The binder covers a largely helical patch on a predicted transcriptional regulator from Lachnospiraceae, where nonpolar side chains lie beside a polar, partly acidic rim.

The target, possibly one domain of that protein: MSLQELVIIRLNNIIKKKGITVNEAAKRSHIAPPALKNILYGNEENIGVVTLCKLCQGLEMTVSEFFGDEMFERK

The starting design, a 78-residue minibinder: SAEELMREFEEILDNPSDEALEEFEEKLLRAIRRRSRAEARRVVRNFFAYLVQYFPENDEEKEILKEAVKEIIELVAQ

The two are predicted to dock like this:
Amino acid sequence: MSLQELVIIRLNNIIKKKGITVNEAAKRSHIAPPALKNILYGNEENIGVVTLCKLCQGLEMTVSEFFGDEMFERK
Amino acid sequence: SAEELMREFEEILDNPSDEALEEFEEKLLRAIRRRSRAEARRVVRNFFAYLVQYFPENDEEKEILKEAVKEIIELVAQ
Repeated sequence: MSLQELVIIRLNNIIKKKGITVNEAAKRSHIAPPALKNILYGNEENIGVVTLCKLCQGLEMTVSEFFGDEMFERK
Repeated sequence: SAEELMREFEEILDNPSDEALEEFEEKLLRAIRRRSRAEARRVVRNFFAYLVQYFPENDEEKEILKEAVKEIIELVAQ
């Protein structure tokens, strides 16, 4: 499973756990709702690192908390 | 030191290259303290995998990246 697929899975899980809509998550992150929907549906060729940082800020977590999860364990 | 690592990252943002980013990533990996090694390694490797594909075009994006890297450097030093 690619790193981008893992990122998409974690984003979906965090949004679900917070109990907010995709539109609300996009608003908090200063990302257009259609752009976030494309990311979560896997329609984005490359998620930019700045976009990921904005998403983390909107979801009230640090990039260390995001990428520190055991799901990202290599191998 | 954390201050030196941030200065190096800021220099990379001013004159970015894949080689500079890869060298900086390796430096962070070598600086990881034992207590947080597995978590810190995941953070460094995965964040920099995304960063290598991206070069900030404006000061706002550079500030966002600097804040994220500062936090990662602090994690590495724990």

Binder helix 3 lies across target L3, V49 and F67 and reaches E73, while helix 4 covers target V50, C53 and T62 to S64. Nothing here is measured; all structures and outcomes are computed. Each design edits the working design, the best binder so far.

## Design 1: A68F

Suppose helix 4 carries A68F. Is this a poorer binder?

Result: Yes, it is predicted to be poorer. Alanine rests against target V63, and phenylalanine also reaches C53 and Q57. Although binder E71 gains hydrogen bonds, F47, I64 and L65 lose contacts, suggesting that the ring crowds its neighbours.

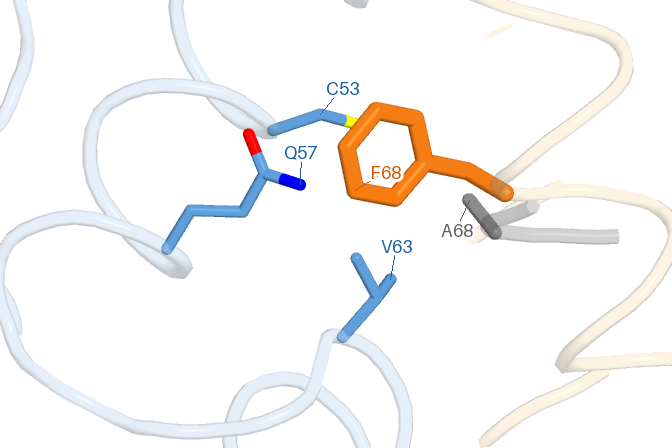
A68F beside target C53, Q57 and V63, with the old side chain gray, the new one orange and target residues blue. These views use one predicted model apiece and draw its polar contacts as dashes; the text follows the consensus of the predictions, so the two can differ.

## Design 2: E39H, I64F, L65F

Do E39H in helix 3 and I64F and L65F in helix 4 hurt or help?

Result: They hurt predicted binding badly. Position 39 still meets target G68, but neither new ring keeps hold of target V50, and position 64 also loses target K54. Adjacent aromatics may fit poorly here, though no edit is isolated.

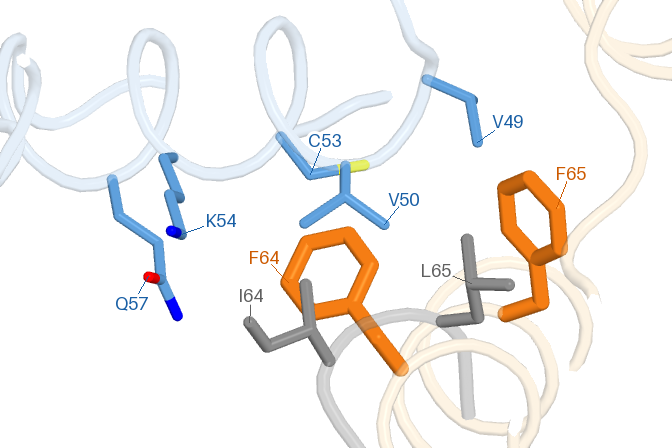
I64F and L65F near target V49, V50, C53 and K54.

## Design 3: Y54T

How does the loop edit Y54T affect recognition of the target?

Result: Predicted recognition is essentially unchanged. Tyrosine only grazes target V49, whereas threonine hydrogen-bonds to its backbone and meets target G48. Binder L65 loses target V49, perhaps cancelling the gain. The starting design stays.

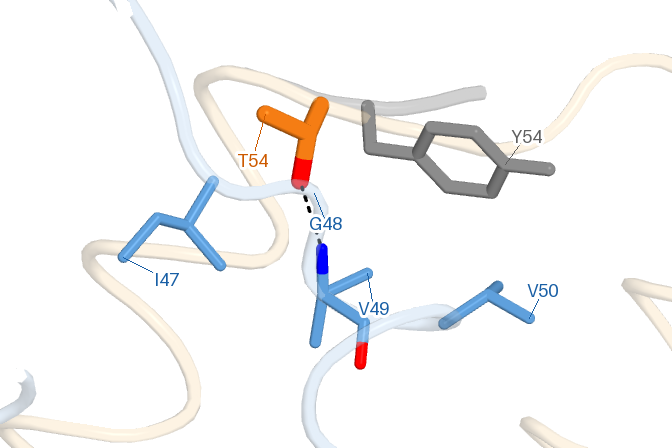
Y54T beside target I47 to V50.

## Design 4: N46S, E71Q

Suppose we put N46S in helix 3 and E71Q in helix 4. Does binding weaken?

Result: No, it is predicted to strengthen, and both edits enter the working design. Serine keeps target F67 but releases L3. Glutamine stays against target T62 and hydrogen-bonds to the backbone of V63, while its own backbone bonds to S64. An amide can donate hydrogen bonds that glutamate cannot, which may help, but either edit could be responsible.

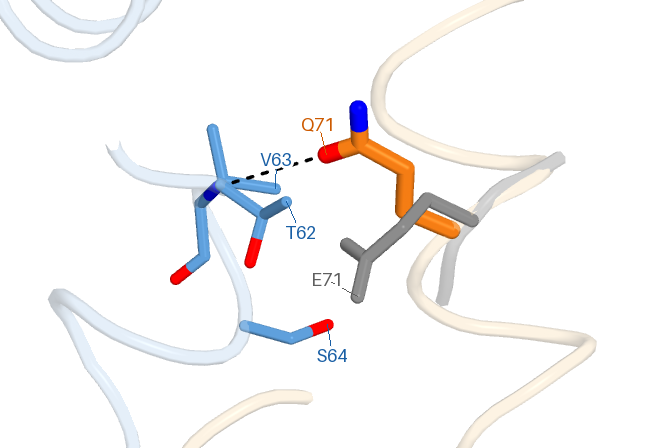
E71Q beside target T62, V63 and S64.

## Design 5: L75A

Would you say L75A, in helix 4, hurts or helps?

Result: It hurts predicted binding. Both side chains merely brush target S64, so the contacts do not explain the loss.

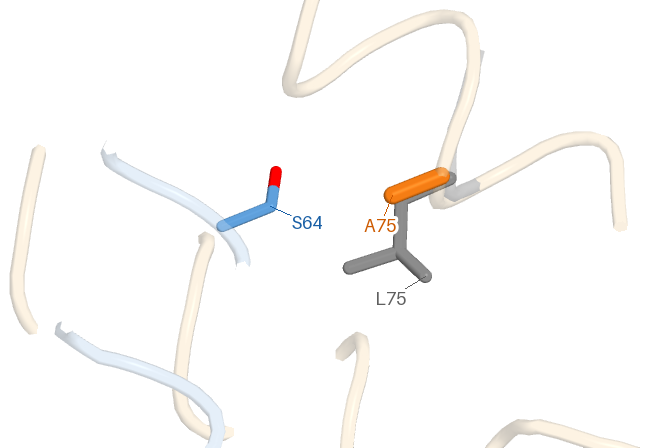
L75A near target S64.

## Design 6: S46Y, Y50H, E61K

What happens to recognition with S46Y and Y50H in helix 3 and E61K in helix 4?

Result: Predicted recognition suffers greatly, and the binder cannot be placed reliably. Previously, S46 touches target F67, E61 touches target V50, and Y50 spreads over target L3, V7, I47, V49, L52 and F67. Added bulk, a more polar ring or the reversed charge could each be at fault.

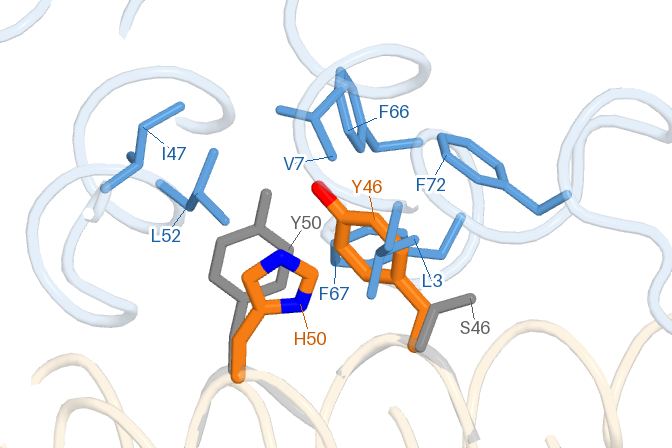
Y50H and S46Y, overlaid on the earlier design's pose, near target L3, L52 and F67.

## Design 7: V43K, F47M

Imagine V43K and F47M in helix 3. Is the binder poorer?

Result: Yes, far poorer in prediction, with no trustworthy bound arrangement. In the working design, V43 meets target S64 and F67, and F47 lies against target V49, C53, V63 and F67. Burying a charge and removing the central ring are both plausible costs.

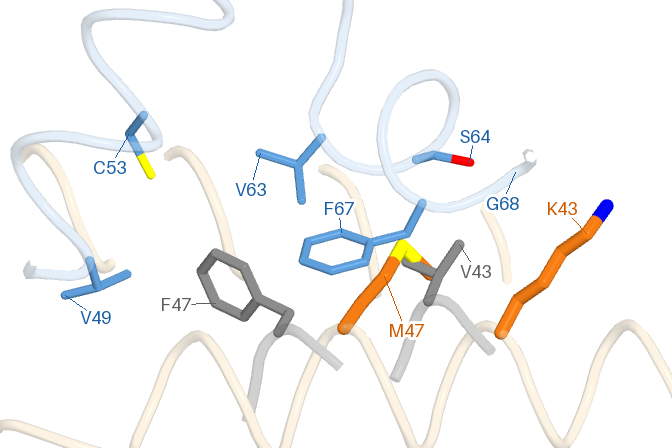
F47M and V43K with target V49, V63, S64 and F67.

## Design 8: I64F

Does I64F alone hurt or help?

Result: Neither, by prediction, and it is not kept. Like isoleucine, the ring contacts target V50, C53 and K54. Binder P56 gains target V50 as L65 loses it, and binder I72 loses target V63. This tolerance suggests that design 2 suffers from its other edits or their combination.

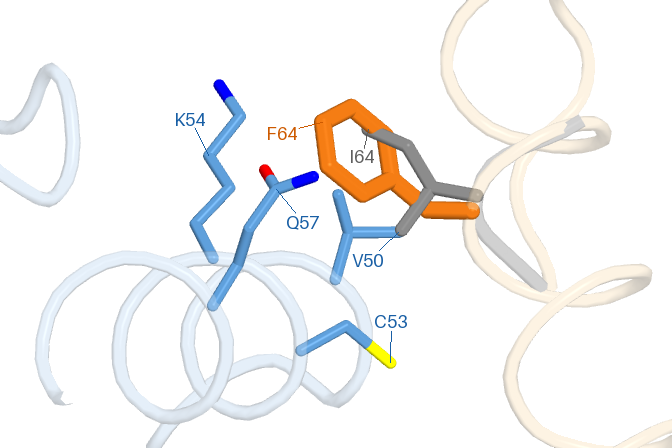
I64F beside target V50, C53 and K54.

## Design 9: E39R

Can you work out how E39R, in helix 3, affects recognition?

Result: Predicted recognition improves, and E39R joins the working design. Arginine keeps the contact with target G68 and adds a hydrogen bond to the backbone of target S64. Its long reach probably helps, and its positive charge may suit the acidic rim.

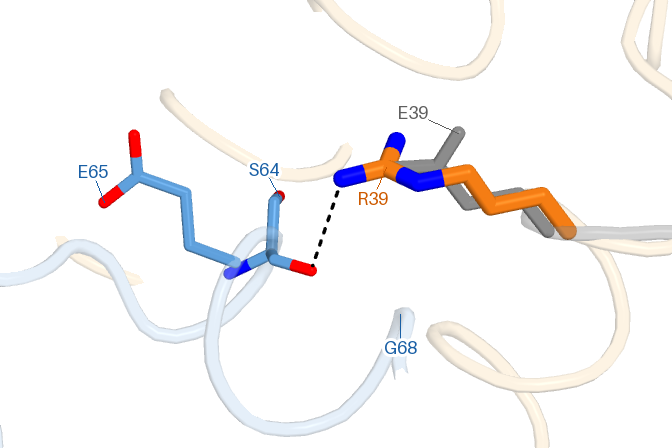
E39R near target S64, E65 and G68.

## Design 10: F47Y, I72L

Suppose helix 3 carries F47Y and helix 4 carries I72L. Does binding weaken?

Result: Yes, predicted binding falls sharply. Tyrosine keeps target V49, V63 and F67 but loses C53, and leucine only skims target V63, where isoleucine sits snugly. Both edits look conservative, yet a hydroxyl among nonpolar groups or a shifted branch could spoil a close fit.

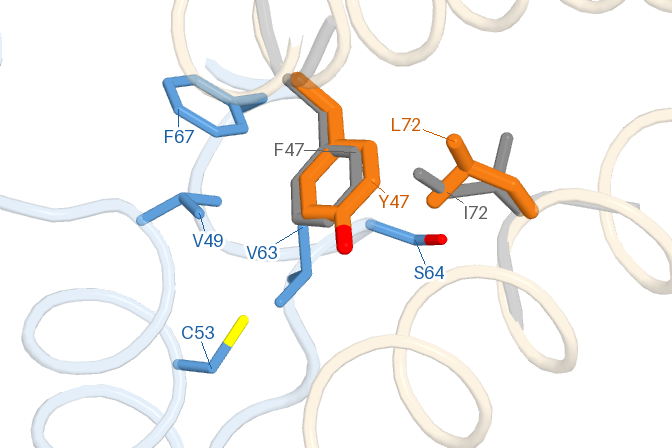
F47Y and I72L with target V49, C53, V63 and F67.

## Design 11: Y50E, I64F

Does pairing Y50E with I64F hurt or help?

Result: It hurts severely in prediction, leaving the binder's placement uncertain. Since I64F alone is about neutral, suspicion falls on Y50E, which would put a carboxylate on the nonpolar surface around target L3, V49 and L52.

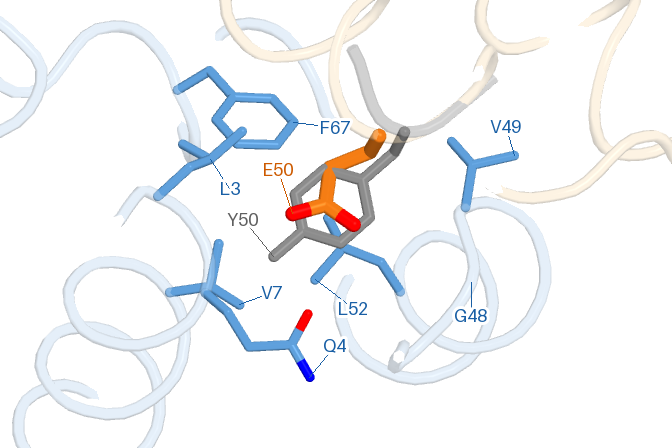
Y50E near target L3, V7, V49, L52 and F67.

## Design 12: A38R

What does A38R, in helix 3, do to recognition?

Result: Predicted recognition looks much the same, so the edit is dropped. Alanine hardly reaches target E73, while arginine forms a salt bridge with it. Such bridges often yield little at an interface's edge, where water competes, and that may apply here.

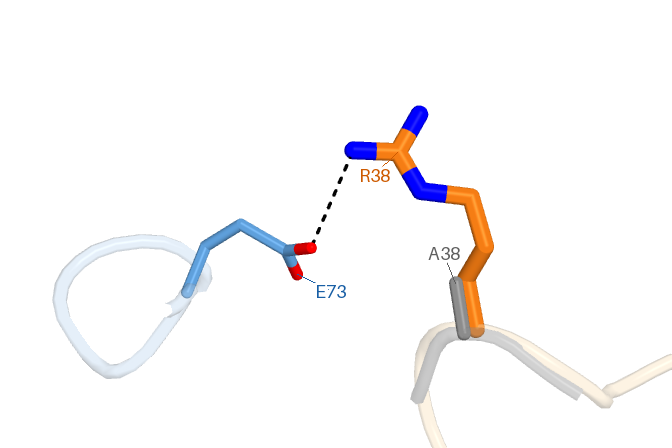
A38R beside target E73.

## Design 13: I72Y

Say helix 4 carries I72Y. Is this a poorer binder?

Result: Yes, it is predicted to be much poorer, and no dependable complex emerges. Isoleucine nestles against target V63, where tyrosine is probably too bulky. Together with design 10, this hints that shape matters here.

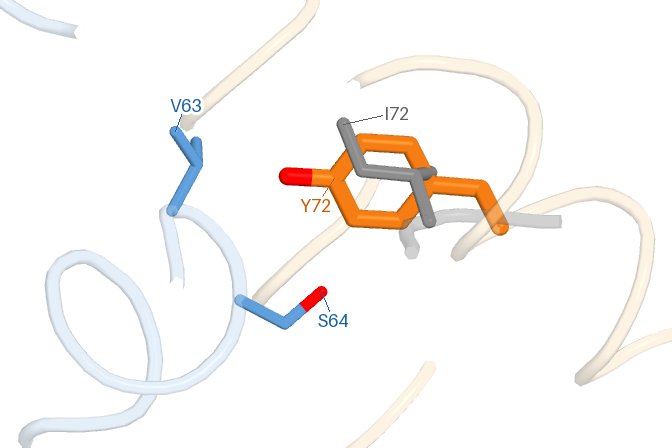
I72Y near target V63 and S64.

## Design 14: F47W, L51S, Q71R

Do F47W and L51S in helix 3, with Q71R in helix 4, hurt or help?

Result: They hurt predicted binding. Tryptophan retains phenylalanine's partners, serine meets target V49 more closely than leucine, and binder Y50 gains a hydrogen bond to the backbone of target I47. Arginine, however, loses glutamine's hydrogen bonds to target V63 and S64, one possible cause of the decline.

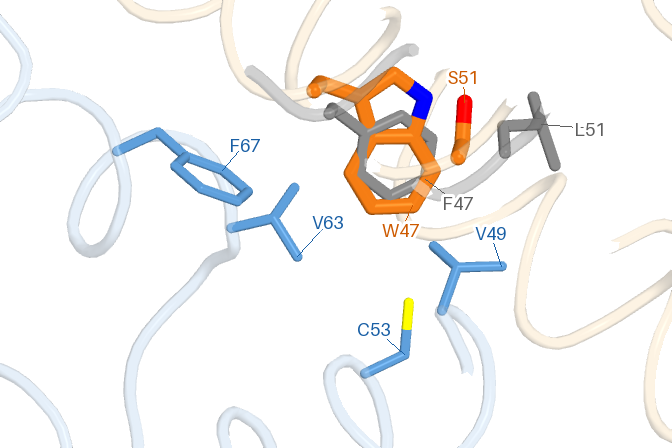
F47W and L51S with target V49, C53, V63 and F67.

## Design 15: R45N, E61A

How does recognition respond to R45N in helix 3 and E61A in helix 4?

Result: It is predicted to suffer. Position 45 scarcely touches the target either way, and position 61 still meets target V50. Binder P56 gains that same valine, but binder Y54 and L65 lose it, and Y54 also leaves target V49, so the cost may be indirect.

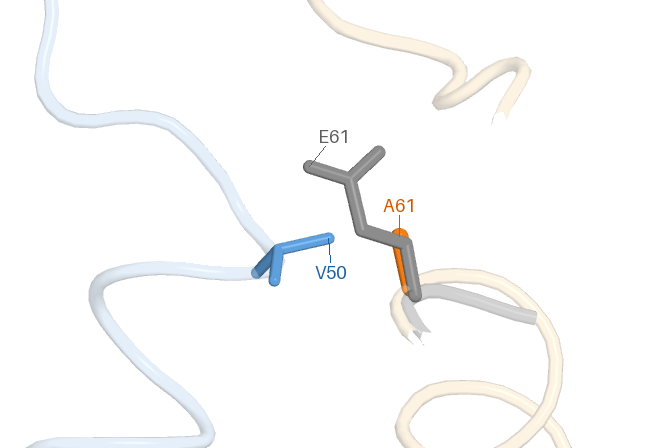
E61A beside target V50.

## Design 16: Y50L, V52I, E67V

Suppose we combine Y50L and V52I in helix 3 with E67V in helix 4. Does binding weaken?

Result: No, predicted binding improves, and the working design takes all three edits. Of tyrosine's broad footprint, leucine keeps only target L3 and V49. Position 52 still makes no lasting target contact, V67 grazes target Q57, and binder L75 settles against target S64. The contacts do not clearly explain the gain, but position 50 can evidently do without a ring.

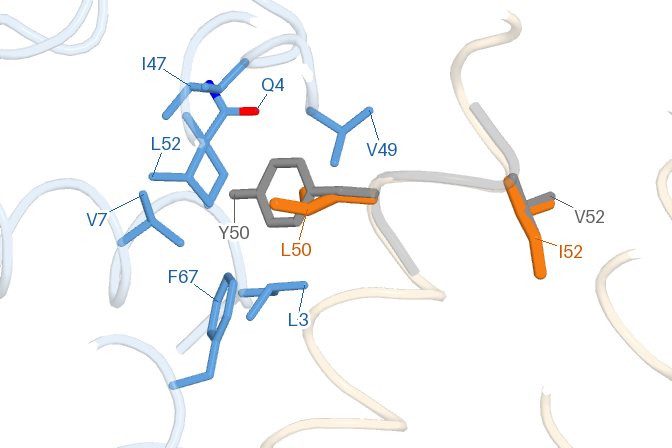
Y50L and V52I with target L3, V49, L52 and F67.

## Design 17: N15E, Y54T

Do the loop edits N15E and Y54T hurt or help?

Result: Neither, in prediction, so the working design stands. Position 15 does not engage the target. Threonine trades tyrosine's packing against target V49 and V50 for contact with G48 and a hydrogen bond to the V49 backbone. Binder L50 shifts from target L3 to L52, and binder I64 and L75 lose contacts, apparently an even exchange overall.

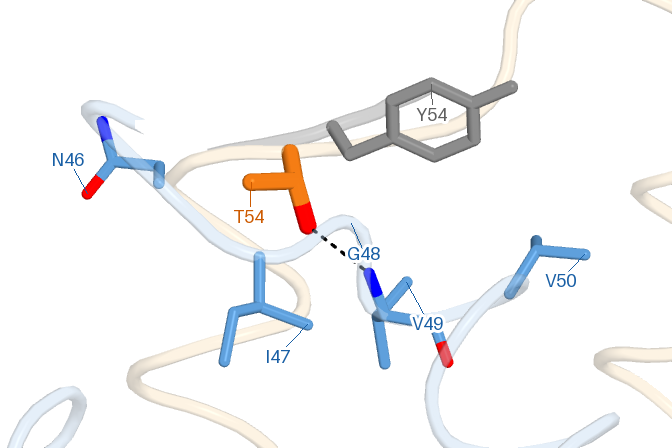
Y54T beside target N46 to V50.

## What the target wants

The best is design 16, which carries E39R, N46S, Y50L, V52I, E67V and E71Q. It is predicted to bind far better than the start, with a confidently modelled interface.

Its sequence: SAEELMREFEEILDNPSDEALEEFEEKLLRAIRRRSRARARRVVRSFFALLIQYFPENDEEKEILKVAVKQIIELVAQ

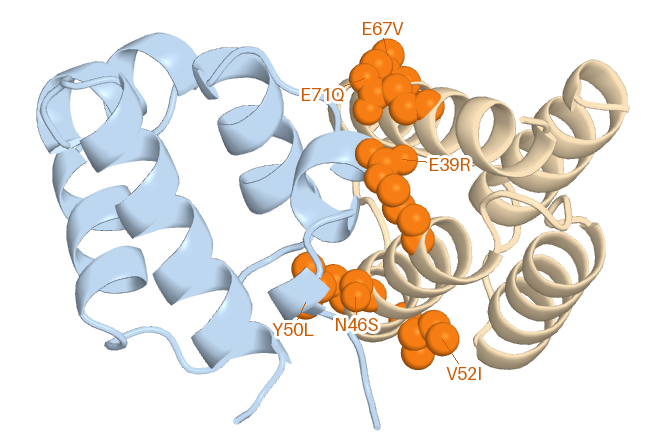
The final complex, with the target pale blue, the binder pale orange and side chains that differ from the start as orange spheres.

The predictions favor a closely fitted nonpolar core, with binder V43, F47, A68 and I72 over target V63 and F67, and binder I64 and L65 around target V50. Binder position 50 appears to need a largely hydrophobic side chain, such as leucine or tyrosine, while 54 and 64 tolerate some variation.

Around that core, they favor hydrogen bonds to the target backbone from binder R39, R42 and Q71, and keeping binder L75. They disfavor large rings at binder positions 68 and 72 and, on the less certain evidence of combined edits, charge at 43 or 50 and replacement of F47.